# Mutations in a minibinder against an L,D-TPase domain protein

Target, an L,D-TPase catalytic domain-containing protein from Alphaproteobacteria: MTPNDLVLTPTGLRFGGRRYPCTIGRGGISGAKREGDGATPAGIHRIVGMLYRPDRMARPANWALPIRPGDLWSDDPDHEDYNLMVRAPYPHSHEVLRRADPLYDLVIVTDWNWPRAARGRGSCIFVHRWRRPGYPTAGCIALRPDHLRRIAAGICHGTRLIVR

Starting design, a three-helix minibinder of 68 residues: NIDLEEVKELLKEAKEAKKSGDKKEERKWKKQAHAILKLYSKIPQREFDNGDFSLDDFIEKFKKIEKQ

Computed backbone of the complex, before any changes:
Amino acid sequence: MTPNDLVLTPTGLRFGGRRYPCTIGRGGISGAKREGDGATPAGIHRIVGMLYRPDRMARPANWALPIRPGDLWSDDPDHEDYNLMVRAPYPHSHEVLRRADPLYDLVIVTDWNWPRAARGRGSCIFVHRWRRPGYPTAGCIALRPDHLRRIAAGICHGTRLIVR
Amino acid sequence: NIDLEEVKELLKEAKEAKKSGDKKEERKWKKQAHAILKLYSKIPQREFDNGDFSLDDFIEKFKKIEKQ
């Protein structure tokens, strides 16, 4: 482990010599994550994207990409686009990335079950802001917004996310 | 970069599918390669589809952006 790694610990997410309070999936950490179990998947993951709302915040890092109207994330396990970013209109099951609430103002994308998604292993695990302090997720890692921005500024493509 | 090595493999599989005339498999693999690349930066879809796209040039451009 190095100071450039994101390391999930029982007391928070460690990065750059600091520890940030966070919440995880209500199902805890699982080495055998399945669709719908609410778990945060154990393992060594990689950061593969950073998306932000340009209408709501400054670019958090030089490589971050703006969330556009019509940007969606497919979560339909029966379609070839399963666990990929797609454009509206999209007739299959999906999440809207440009949300009305601030939950996805800044989204860090991990490589869980991506891009070659296996059915039943679940959609991508994001790192994003929490709905409120202590509020669990369905598997994502969630932080206070200013902590999330600090982390976003220091990571790059391929930064490791270590979940043990 | 692990995900860029995945792009190389996906494009290789797309090329093999094209040789065998399996257009569905070719489209599948190219779509996944494009999904990876568009999280790195925007690419014109036309250049990617037509083979005008250079992965080496793309990687070099992204490294410059990341260093800024």

The target site combines strand residues, including Val48, Gly49 and Met85, with loops bearing acidic Glu80 and Asp81, basic Arg68 and Arg116, and the rings of Trp114, Pro115 and His157. The binder meets it mainly through helix 2. All structures and changes in binding described here are computed, not measured.

## Round 1: E6D/K31N

What's the verdict on E6D/K31N?

Prediction: Unfavourable, with weaker binding. In the starting design, Glu6 on helix 1 forms a salt bridge with target Arg116, while Lys31 on helix 2 pairs with target Glu80 and Asp81. The variant cannot be placed reliably. Shorter reach and the loss of lysine's charge are plausible causes.

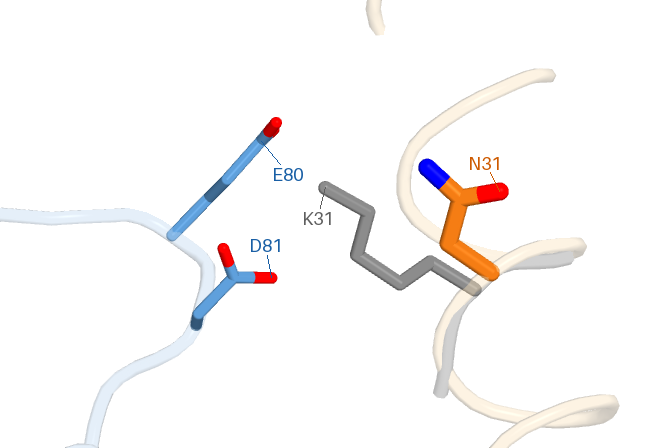
K31N overlaid on the earlier pose, with the old side chain gray, the new one orange, and target Glu80 and Asp81 blue. In every panel, a dashed line is a polar contact in that particular model; the text goes by what most predictions agree on, which may be fewer bonds.

## Round 2: E9D/K31Q

Up, down, or flat: binding after E9D/K31Q?

Prediction: Down. Binder Glu9 has no lasting target contact, so suspicion falls on position 31, where glutamine, like asparagine, cannot form salt bridges. With paired mutations and an uncertain pose, that remains an inference.

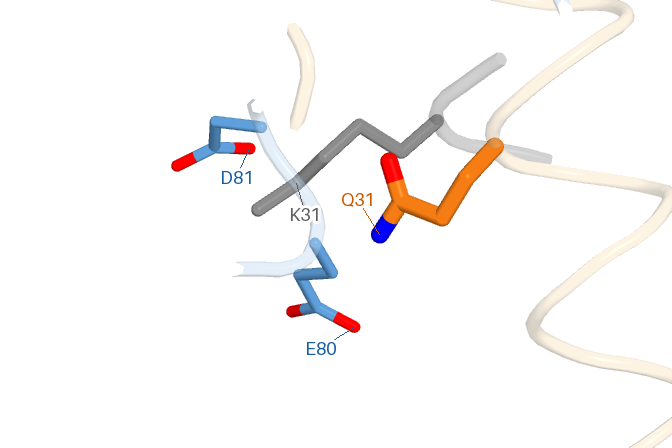
K31Q beside target Glu80 and Asp81.

## Round 3: D49I/E66L

Does D49I/E66L leave binding unchanged?

Prediction: No, binding goes down. The binder's loop residue Asp49 has no regular partner, but Glu66 on helix 3 rests against target Cys156 and hydrogen-bonds to the His157 backbone. Leucine's side chain cannot make that bond, which may matter, though no dependable pose emerges to confirm it.

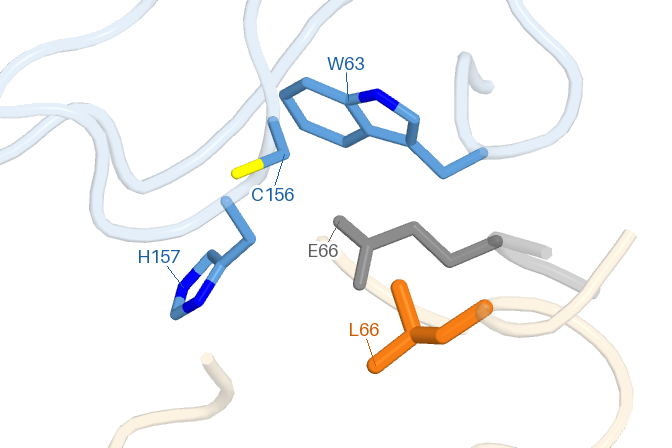
E66L with target Trp63, Cys156 and His157.

## Round 4: L10S/I65M

Would L10S/I65M hurt how this binder sticks to the target?

Prediction: Yes, it's expected to hurt. Binder Leu10 only grazes target Arg116, as binder Ile65 does target Asn62 and Trp63. The variant's placement is unclear, and such light contacts explain little, although serine may destabilize helix 1. The starting design remains the current lead.

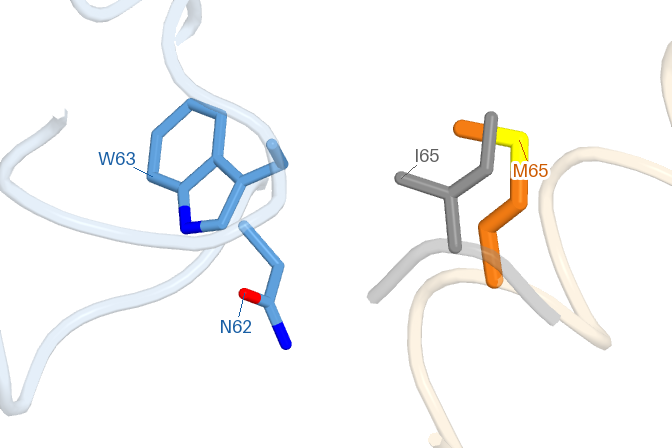
I65M overlaid on the earlier pose, near target Asn62 and Trp63.

## Round 5: Y40Q

What's the verdict on Y40Q?

Prediction: Favourable, as binding improves. On binder helix 2, Tyr40 leans against target His157. Glutamine keeps that contact and adds hydrogen bonds to His157 and the target's Val48 backbone, suggesting that a flexible amide suits these polar groups better than a bulky ring. Y40Q is carried into the current lead.

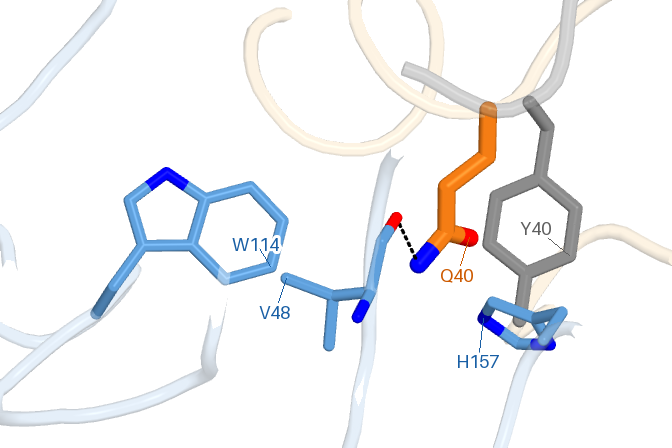
Y40Q among target Val48, Trp114 and His157.

## Round 6: D3L

Is binding up, down, or flat after D3L?

Prediction: Down. Asp3, near the start of binder helix 1, has no persistent target contact to lose, and the leucine variant yields no trustworthy pose. The contacts leave this result unexplained.

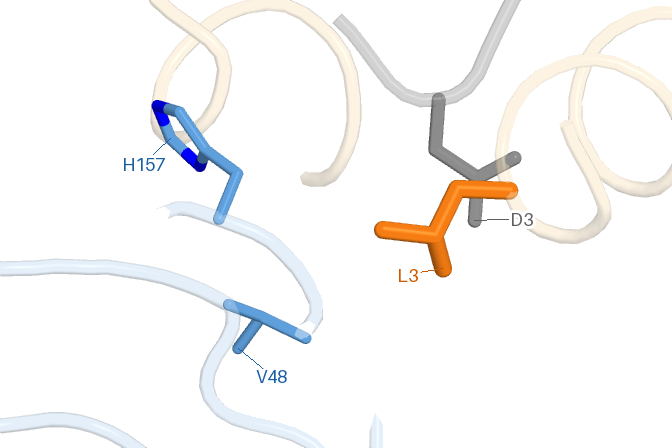
D3L with target Val48 and His157.

## Round 7: E6Y

Does E6Y leave binding unchanged?

Prediction: No, binding falls. Binder Tyr6 lies against target Pro115 and Arg116 but gives up glutamate's salt bridge. The pose shifts, with binder Glu9 now pairing with Arg116 and binder Arg27 parting from target Glu80. The added packing apparently does not repay these changes.

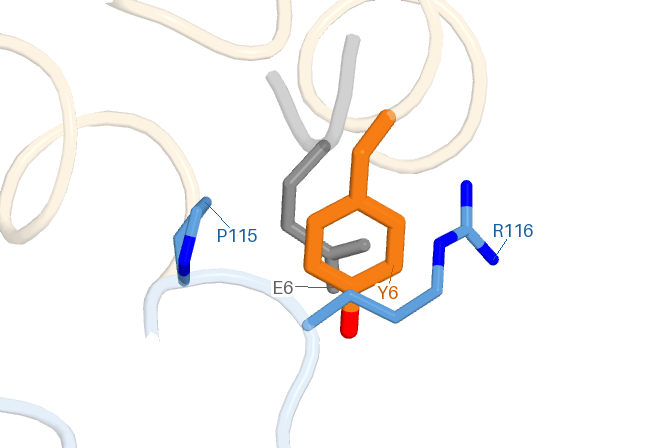
E6Y by target Pro115 and Arg116, with the old binder overlaid on the new pose.

## Round 8: K38V

Would K38V hurt the binder's hold on the target?

Prediction: No, it should help, actually. Lys38 on binder helix 2 brushes target Leu65, Met85 and Val86, while valine brushes only Leu65. Removing a charge beside this nonpolar patch may let the binder settle better: its Ala35 now meets target Trp114, and its Ser41 bonds to the target's Trp63 backbone, although its Lys31 lets go of target Glu80. K38V is kept.

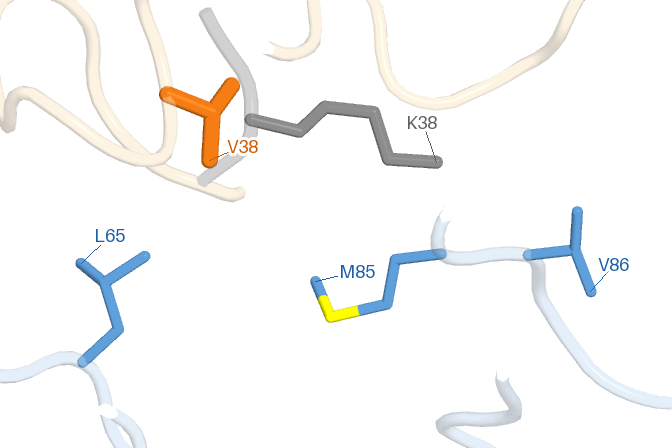
K38V near target Leu65, Met85 and Val86.

## Round 9: Q40T/Q45E

What's the verdict on Q40T/Q45E?

Prediction: Unfavourable, with binding reduced. Binder Thr40 still touches target His157. In the following binder loop, Gln45 contacts target Arg68 and hydrogen-bonds to the Pro66 backbone, and glutamate keeps neither interaction despite its opposite charge to arginine. That loss may be responsible, but the mutations are not tested separately.

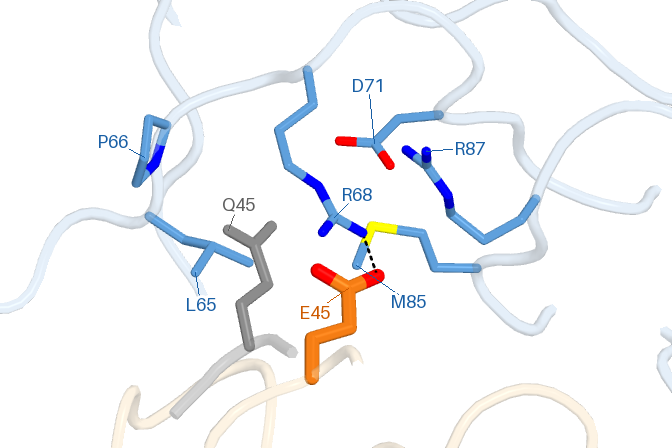
Q45E with target residues including Pro66 and Arg68.

## Round 10: D3F

Up, down, or flat: binding after D3F?

Prediction: Up. Where aspartate has no stable contact, binder Phe3 nestles against target Arg46 and Val48. Binder Lys31 also regains its salt bridge to target Glu80, and binder Gln40 bonds to the Val48 backbone. Since leucine fares worse here, the broad, flat ring seems to matter more than hydrophobicity alone. D3F joins the current lead.

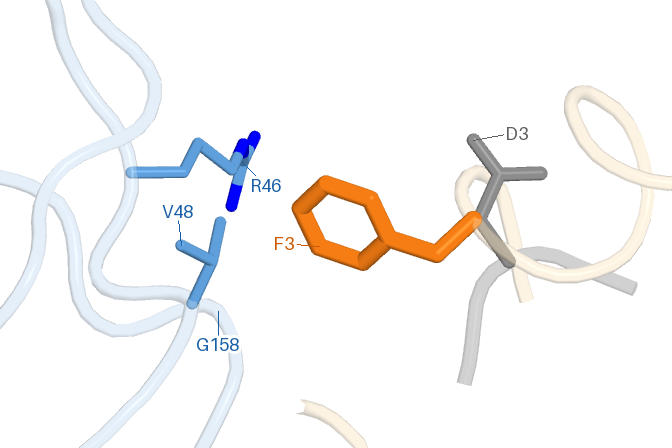
D3F beside target Arg46, Val48 and Gly158.

## Round 11: Q40L/Q45M

Does Q40L/Q45M leave binding unchanged?

Prediction: No, binding goes down. Binder Leu40 stays against target His157 but lacks the amide that bonds to the target's Val48 backbone. Binder Met45 loses glutamine's contacts with target Leu65 and Arg68. Either loss could account for the decline.

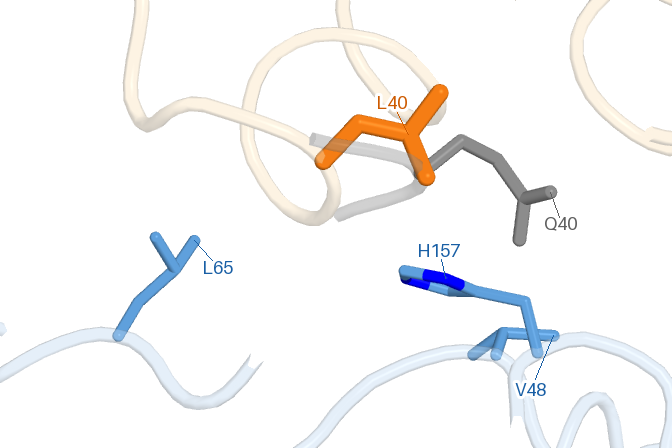
Q40L with target Val48, Leu65 and His157.

## Round 12: A35I

Would A35I hurt how this binder sticks?

Prediction: Yes, it's expected to hurt badly. Ala35 on binder helix 2 lightly touches target Leu84 and Trp114. Isoleucine presses on target Met85 instead, while binder Arg27 and Lys31 lose interactions with target Glu80, and binder Gln32 leaves target Pro115. The branched side chain probably keeps the helix from seating closely.

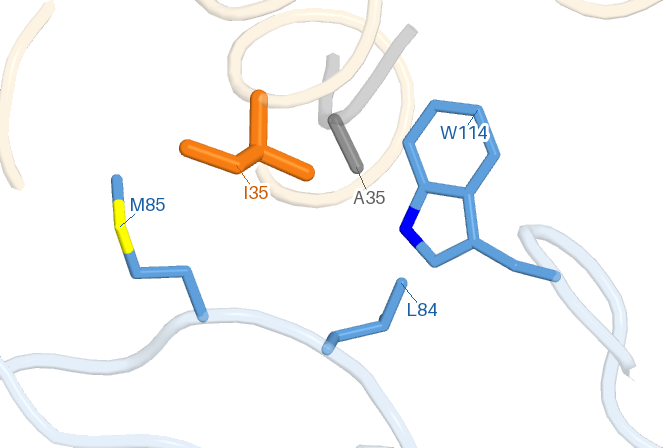
A35I among target Leu84, Met85 and Trp114.

## Round 13: E6D

What's the verdict on E6D alone?

Prediction: Unfavourable, with weaker binding. Binder Glu6 forms a salt bridge with target Arg116, whereas aspartate holds no consistent contact. The charge is the same but the side chain is one carbon shorter, so reach appears to count as well.

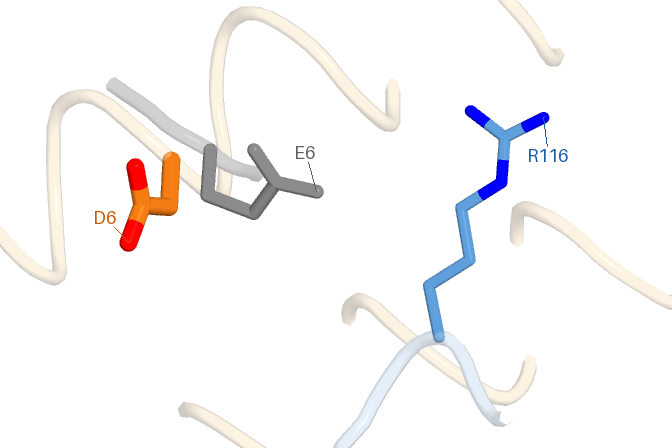
E6D with target Arg116.

## Round 14: L39Q

Is binding up, down, or flat after L39Q?

Prediction: Down, sharply. Leu39 on binder helix 2 sits against target Val48 and Trp114, and its backbone hydrogen-bonds to target His157. The glutamine variant has no convincing placement, plausibly because burying a polar amide on this hydrophobic surface is costly.

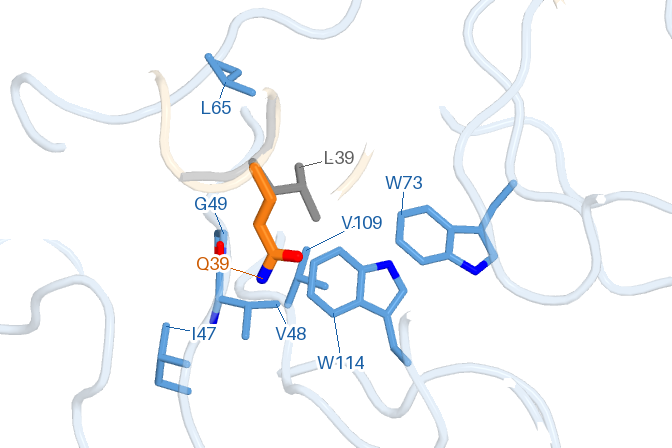
L39Q overlaid on the earlier pose, amid target residues including Val48, Val109 and Trp114.

## Round 15: W29L/R46D

Does W29L/R46D leave binding unchanged?

Prediction: No, binding goes up. Before and after, binder position 29 on helix 2 only skims target Arg116, and binder loop position 46 skims target Arg68. Aspartate may relieve repulsion between the arginines, though neither mutation can be credited alone. Elsewhere, binder Glu13 gains a salt bridge to Arg116, and binder Gln45 recovers its bond to the target's Pro66 backbone. Both mutations are kept.

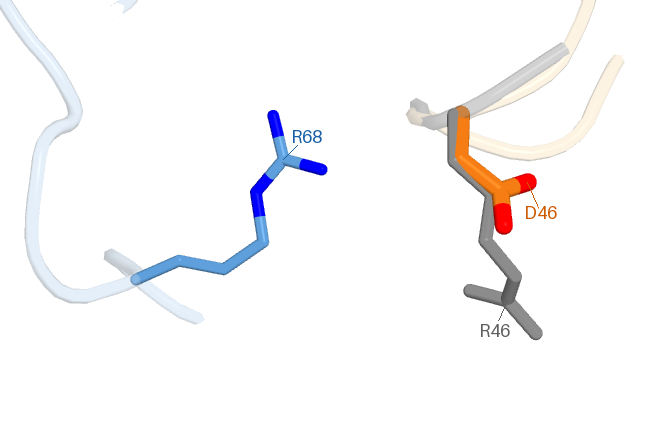
The binder's R46D near target Arg68.

## Round 16: S41G/Q45F

Would S41G/Q45F hurt the binder's grip?

Prediction: No, it should help. Binder Gly41 gives up serine's bond to the target's Trp63 backbone and just grazes Leu65. Binder Phe45 trades glutamine's contacts with target Leu65, Pro66 and Arg68 for the strand at Met85, Val86 and Arg87. Binder Asp46 now pairs with Arg68, while binder Gln40 loses its bond to target Val48. Glycine's flexibility may help the ring reach the strand, but their shares are unresolved. Both enter the current lead.

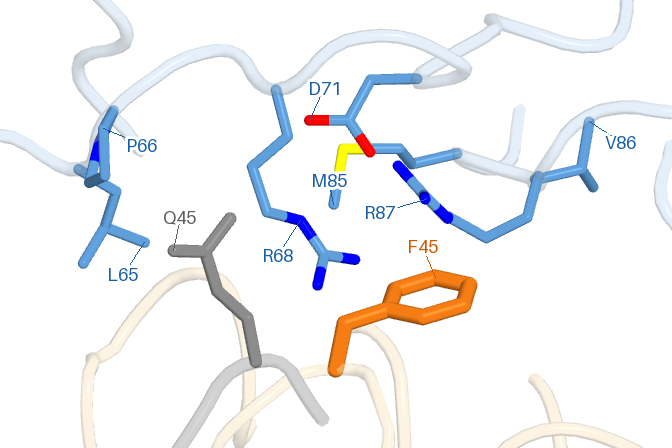
Q45F with target residues including Arg68, Met85, Val86 and Arg87.

## Round 17: R27T

What's the verdict on R27T?

Prediction: Neutral. Binding is about the same. Arg27 on binder helix 2 forms a salt bridge with target Glu80, which threonine hardly reaches. The bridge seems dispensable, perhaps because binder Lys31 already serves this acidic loop. The current lead keeps Arg27.

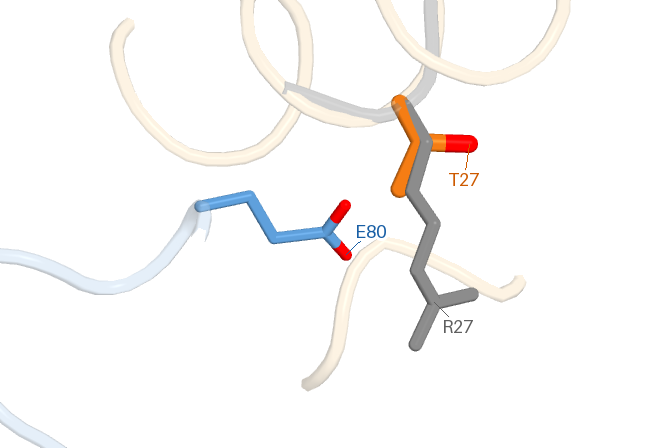
R27T beside target Glu80.

## Round 18: L29Q/L39Y

Up, down, or flat: binding after L29Q/L39Y?

Prediction: Down, by a wide margin. Binder position 29 loses only a faint touch on target Arg116. Binder Tyr39 keeps most of leucine's contacts but exchanges target Val109 for Leu65, and binder Lys31 separates from target Glu80. The larger, hydroxyl-bearing ring may unseat the helix, though L29Q could contribute.

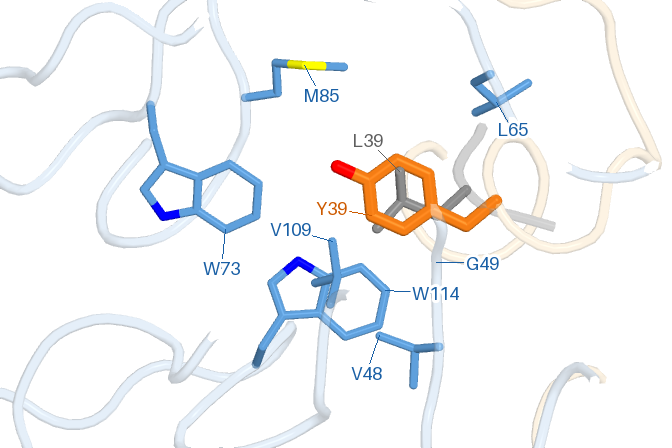
L39Y amid target residues including Val48, Leu65, Val109 and Trp114.

## Round 19: E9R/V38P

Does E9R/V38P leave binding unchanged?

Prediction: No, binding drops steeply. Either residue at binder position 9 makes only marginal contact with target Arg116. Binder Pro38 meets target His157, whereas valine lies loosely by target Leu65 and Met85. The binder also loses Leu39's backbone bond to His157 and Phe45's contact with Met85. Proline probably distorts helix 2, and Arg9 may add repulsion near Arg116.

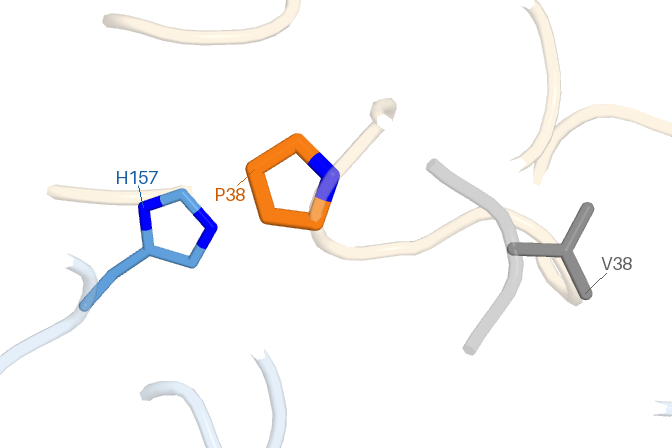
V38P by target His157, with the old binder overlaid on the new pose.

## The final design

The best design overall is the lead from round 16, carrying D3F/W29L/K38V/Y40Q/S41G/Q45F/R46D. It is predicted to bind far better than the start, and its interface is modelled with confidence.

Final sequence: NIFLEEVKELLKEAKEAKKSGDKKEERKLKKQAHAILVLQGKIPFDEFDNGDFSLDDFIEKFKKIEKQ

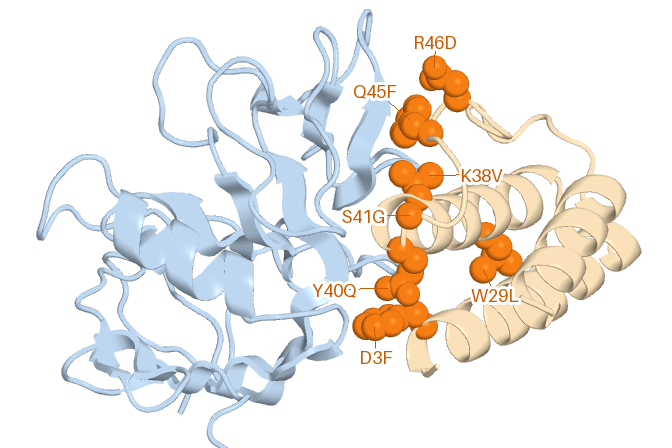
The final complex, with the target pale blue, the binder pale orange, and side chains that differ from the start as orange spheres.

## What does this target want from a binder?

The predictions favour a closely seated helix 2, with Leu39 on the target's Val48, Gly49, Val109 and Trp114, and a small Ala35 alongside. Binder Ile36 also rests on Trp114, though it is never varied. Glutamine is the preferred residue tried at binder position 40, beside target His157, and valine is preferred to lysine at 38. Aromatic rings extend the interface: binder Phe3 by target Val48, and binder Phe45, tested together with Gly41, on the target's Met85 strand.

Around this centre, the predictions favour complementary charges with enough reach: binder Glu6 and Glu13 for target Arg116, binder Lys31 for target Glu80 and Asp81, and binder Asp46 for target Arg68. Binder Arg27 appears optional.

They argue against bulk at binder position 35, glutamine at 39, leucine at 3, and a shorter or uncharged residue at 6. Paired mutations also caution against tyrosine at 39, proline within helix 2, and removing the positive charge at 31.